Engineer: How does a small helical binder grip a surface crowded with arginines, where charged groups need partners and nonpolar footholds are scattered? The target is a bacterial DUF448 domain-containing protein.

Target sequence: MEKHIPLRTCLVCRRRLEKQELHRFVRDDDGFLLYDAGKSLPGRGFYLCCRGGCLEKYLQLPRKYSNRYGIKGIAPGSLEQLEKVGPIESAKK

Starting minibinder: QSRLIRYFYEFFRRLGRALGLDDDTIERIIREGREQGSIFDEMDYMADYLEDQAEQLGDEEIEDELIAAFDAFFDRFFRVYRAQ

Analyst: It begins by offering acidic side chains to the arginines and hydrophobic ones to the target's loops. All structures and binding effects here are model predictions, not experimental findings.

Engineer: Take the binder mutations I67E/F78Y. I67 rests on target R68 and Y69, and F78 on target P42 and G43.

Analyst: The pair is expected to reduce affinity sharply. No reliable binding arrangement emerges. Putting a charge at a nonpolar contact may be costly, but the effects of the two mutations cannot be separated.

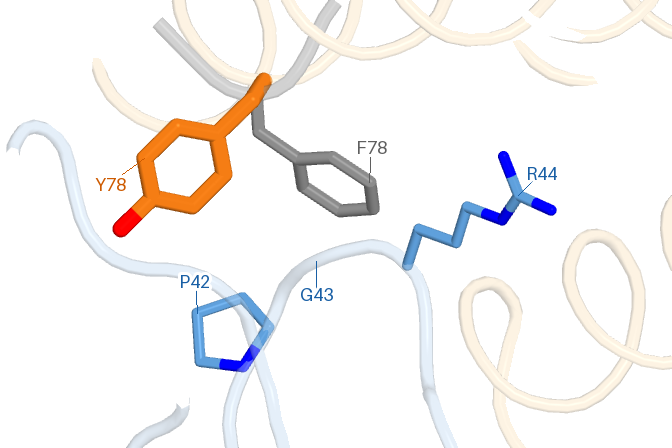
Close-up of F78Y with target P42, G43 and R44, showing the old side chain in gray, the new in orange and the target in blue. Only one of the repeated predictions is pictured each time, with dashes for its possible hydrogen bonds; the discussion ignores those that don't recur across predictions.

Engineer: What about Q36E? The glutamine only grazes target H4, P6 and R8.

Analyst: This is expected to enhance affinity, and the variant becomes the parent sequence for further mutations. E36 lies against P6 and forms salt bridges with target R8 and K19. A similarly sized side chain now carries a complementary charge, which probably outweighs the contacts lost at binder F40 and D75.

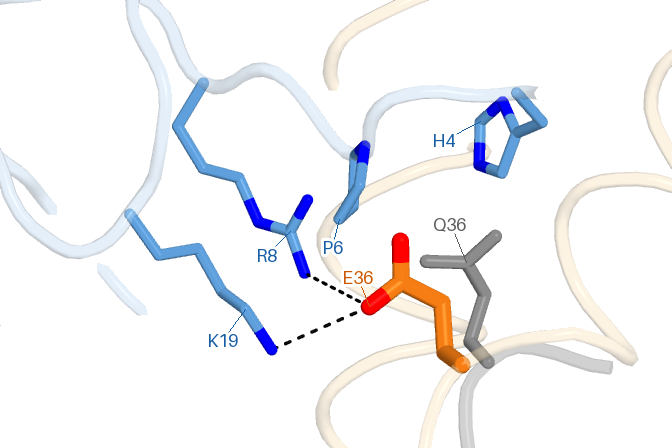
Q36E beside target H4, P6, R8 and K19.

Engineer: E35M/E36I replaces that glutamate and its neighbor, which touches target H4.

Analyst: Expect reduced affinity, so the parent sequence stays. M35 finds no lasting partner, while I36 keeps the P6 contact without the salt bridges. Losing that charge pairing is a plausible cause, though M35 may contribute.

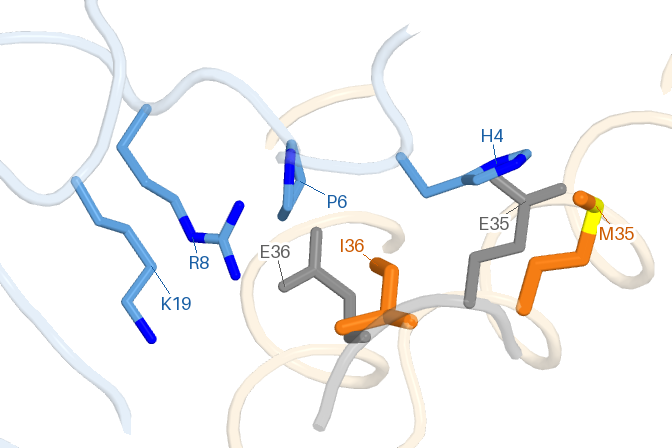
E35M/E36I with target H4, P6, R8 and K19.

Engineer: And D52S, where the aspartate leans on target R16?

Analyst: Predicted affinity holds level, and the mutation is not kept. Serine hardly reaches R16, suggesting that the aspartate's contact contributes little.

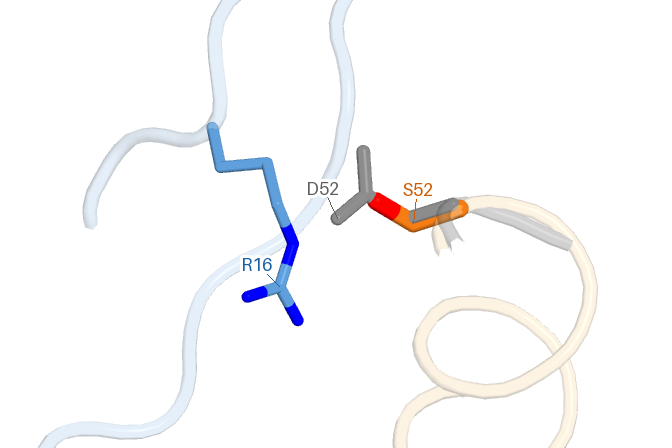
D52S near target R16.

Engineer: E36W/Y45H changes the glutamate paired with target R8 and K19, and a tyrosine resting on target H4.

Analyst: A large reduction in affinity is expected, and the variant is dropped. The complex has no dependable predicted arrangement. Tryptophan removes the charge and adds bulk, a possible explanation, but Y45H accompanies it.

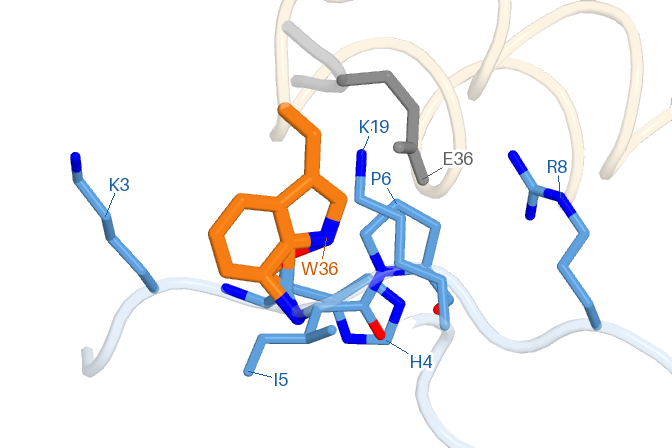
E36W among target K3, H4, I5, P6, R8 and K19.

Engineer: How about F40R/D64Y? F40 contacts target P42, and D64 pairs with target R68.

Analyst: Affinity is expected to stay about the same, leaving the parent sequence in place. R40 gains a salt bridge to target D36 and hydrogen bonds to the backbone of target K39 and L41, but approaches the like-charged target R24. Y64 touches R68 without a salt bridge, and binder D41 loses its own to target R8. Gains and losses may cancel.

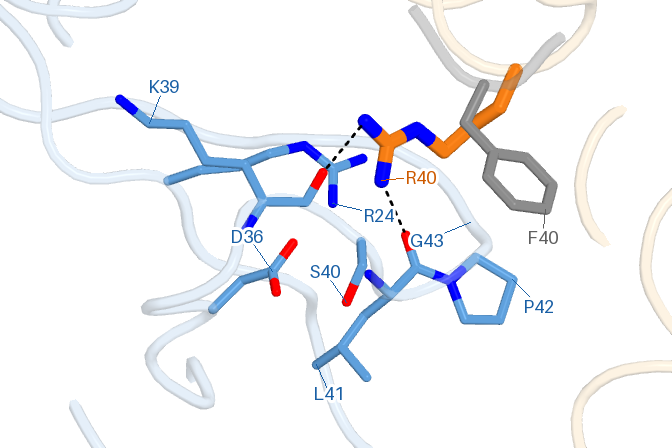
F40R with target R24, D36 and the stretch from K39 to G43.

Engineer: F40W/F74Q alters the same P42 contact, plus a phenylalanine lying on target R44.

Analyst: No real change in affinity is predicted, and neither mutation is adopted here. The larger W40 ring covers target P42 and G43, while Q74 still meets R44. An aromatic ring at binder position 74 appears dispensable in this combination.

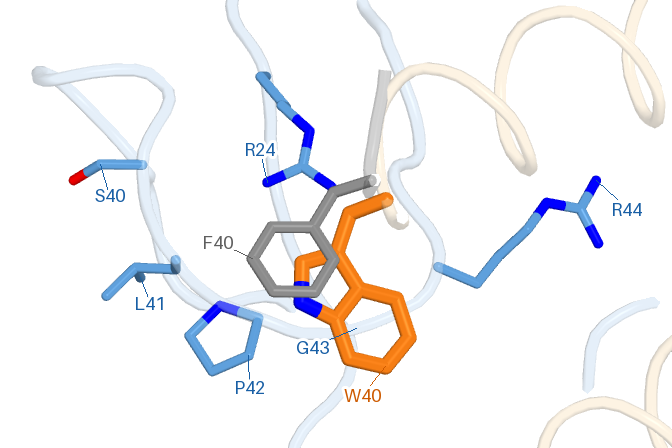
F40W beside target R24 and the stretch from S40 to R44.

Engineer: Consider Y45F/E51D. Y45 sits against target H4, and E51 forms a salt bridge with target R44.

Analyst: The expected affinity is much as before, so the parent sequence stands. Both contacts survive, suggesting that neither the hydroxyl nor the longer acid is essential.

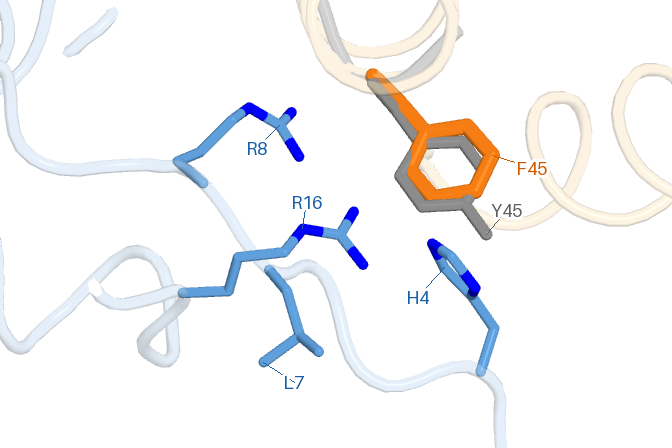
Y45F with target H4, L7, R8 and R16.

Engineer: What of F40W/D75R? F40 is on target P42, while D75 has had no stable partner since Q36E.

Analyst: Together they are expected to enhance affinity, making this the parent sequence. W40 again spans P42 and G43, although binder F78 loses G43. Broader coverage of that loop may help, yet W40 brought no gain alongside F74Q. R75 sits near the positive target R27, so its contacts do not explain the benefit.

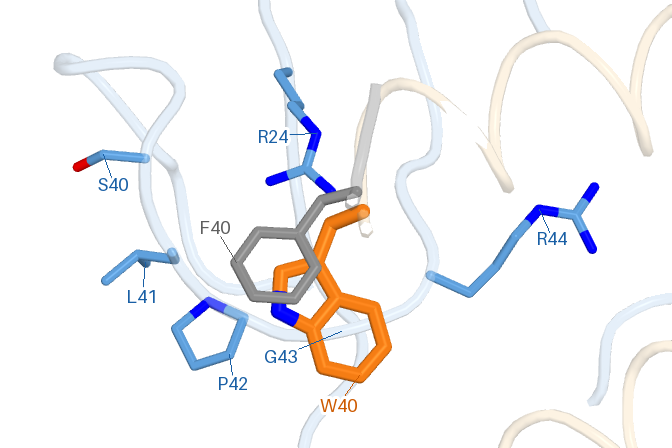
F40W near target R24, S40, L41, P42, G43 and R44.

Engineer: In E35D/D41S, E35 starts on target H4. D41 pairs with target R8 and K19, and its backbone hydrogen-bonds to R8.

Analyst: The variant is expected to leave affinity essentially unchanged and is set aside. The binder shifts, and D35 takes over the salt bridges to R8 and K19 as D41 and E36 give them up. S41 hydrogen-bonds to R8. This patch seems to accept an acid from more than one position.

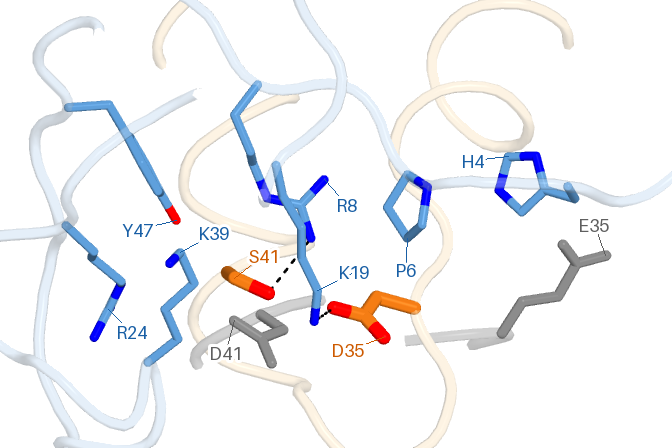
E35D/D41S with target H4, P6, R8, K19, R24, K39 and Y47.

Engineer: D52H/F78K replaces the aspartate on target R16 and the phenylalanine on target P42.

Analyst: Enhanced affinity is expected, and both enter the parent sequence. H52 stays against R16, while K78 reaches P42 and G43. Lysine's flexible hydrocarbon stem may fit this loop well, though either mutation could be responsible.

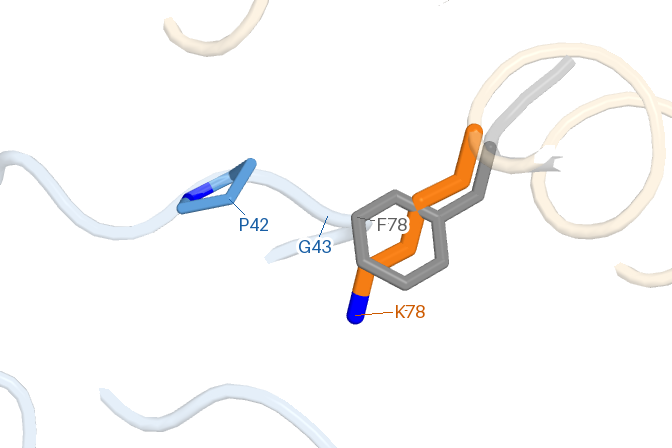
F78K beside target P42 and G43.

Engineer: And Y45H/R82L? Y45 touches target H4, and R82 currently has no consistent target contact.

Analyst: This pair is expected to enhance affinity and is carried forward. H45 only brushes target H4 and R8, while L82 settles on target P42. Leucine against a proline ring offers a plausible nonpolar gain, although it is not isolated. Histidine's acceptability here also points to E36W as the likelier source of the earlier drop.

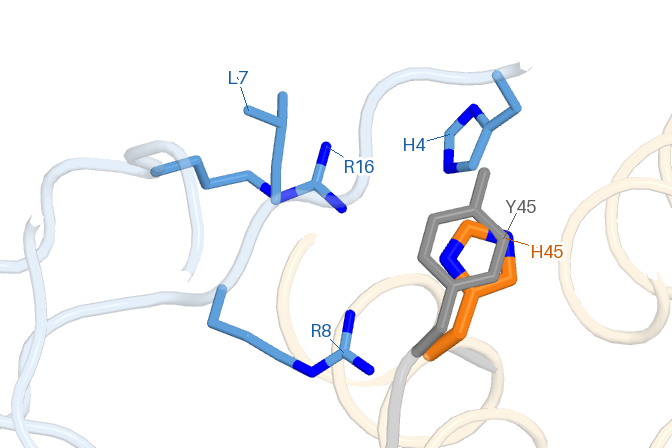
Y45H near target H4, L7, R8 and R16.

Engineer: E63L changes a glutamate that both lies against target R68 and pairs with its charge.

Analyst: Little difference in affinity is predicted, so E63 remains. Leucine preserves the packing, and binder E60 picks up a salt bridge to R68, perhaps compensating.

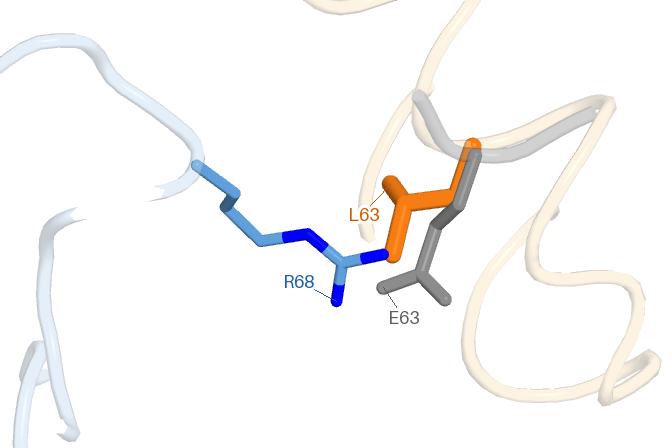
E63L with target R68.

Engineer: Take E51D/Q53Y. E51 pairs with target R44, and Q53 has no persistent target contact.

Analyst: Expected affinity hardly moves, and the parent sequence is retained. D51 keeps the salt bridge and Y53 finds no steady partner, so the interface chemistry is much the same.

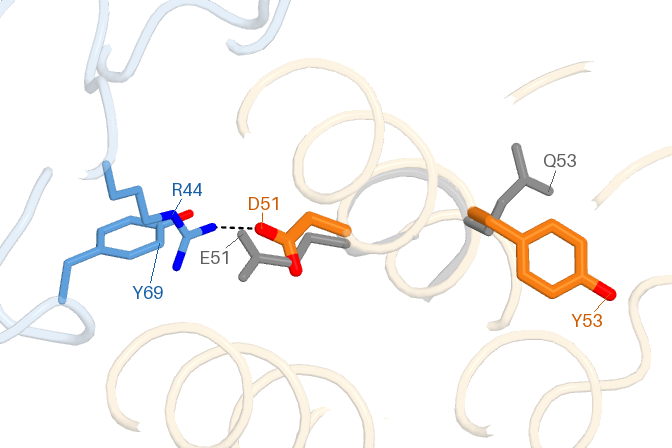
E51D/Q53Y with target R44 and Y69.

Engineer: E51D/A72P combines that change at R44's partner with one at a helix 4 alanine lacking stable target contacts.

Analyst: Here the expectation is reduced affinity, and the variant is discarded. D51 still pairs with R44, and P72 makes no steady contact. Since E51D is tolerated in other variants, proline is the likelier cause: it lacks a backbone hydrogen-bond donor and could distort the helix.

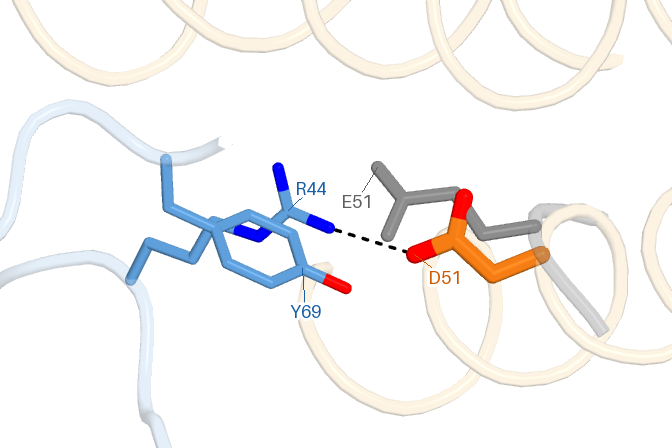
E51D beside target R44 and Y69.

Engineer: What does I67V do to the isoleucine's hold on target R68 and Y69?

Analyst: Affinity is expected to be comparable, and I67 stays. Valine touches both residues, so a smaller branched hydrophobe seems sufficient.

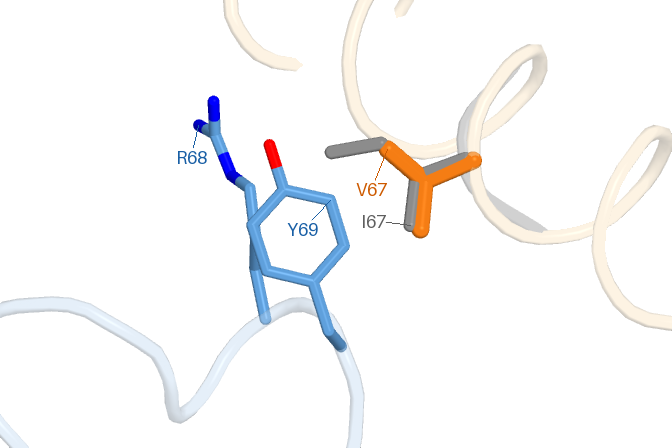
I67V with target R68 and Y69.

Engineer: Which design comes out best overall?

Analyst: The one carrying Q36E/F40W/Y45H/D52H/D75R/F78K/R82L. It has a confidently modelled interface and is expected to enhance affinity greatly over the start.

Final sequence: QSRLIRYFYEFFRRLGRALGLDDDTIERIIREGREEGSIWDEMDHMADYLEHQAEQLGDEEIEDELIAAFDAFFRRFKRVYLAQ

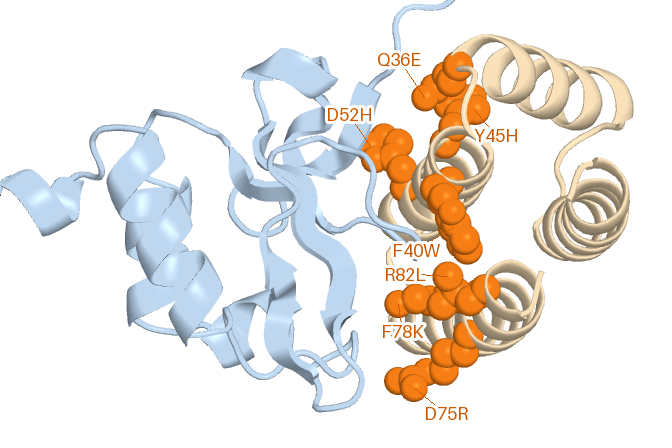
The final complex, with the target pale blue, the binder pale orange and side chains that differ from the start as orange spheres.

Engineer: What does this target want from a binder?

Analyst: The predictions favor acids facing its basic residues: binder E36 and D41 at R8 and K19, D44 at R24, D48 at R16, an acid at 51 for R44, E55 at R14, E63 and D64 at R68, and D71 at R27. Binder D44 and D48 also hydrogen-bond to the target, but they, E55 and D71 are never varied.

The target's P42 and G43 loop appears to favor nonpolar contact, supplied by binder W40, the stem of K78, Y81 and L82. A branched hydrophobe suits binder position 67, against target R68 and Y69. The predictions argue against removing the acid at 36 with no replacement nearby and against proline within helix 4, and they suggest caution about a charge at 67.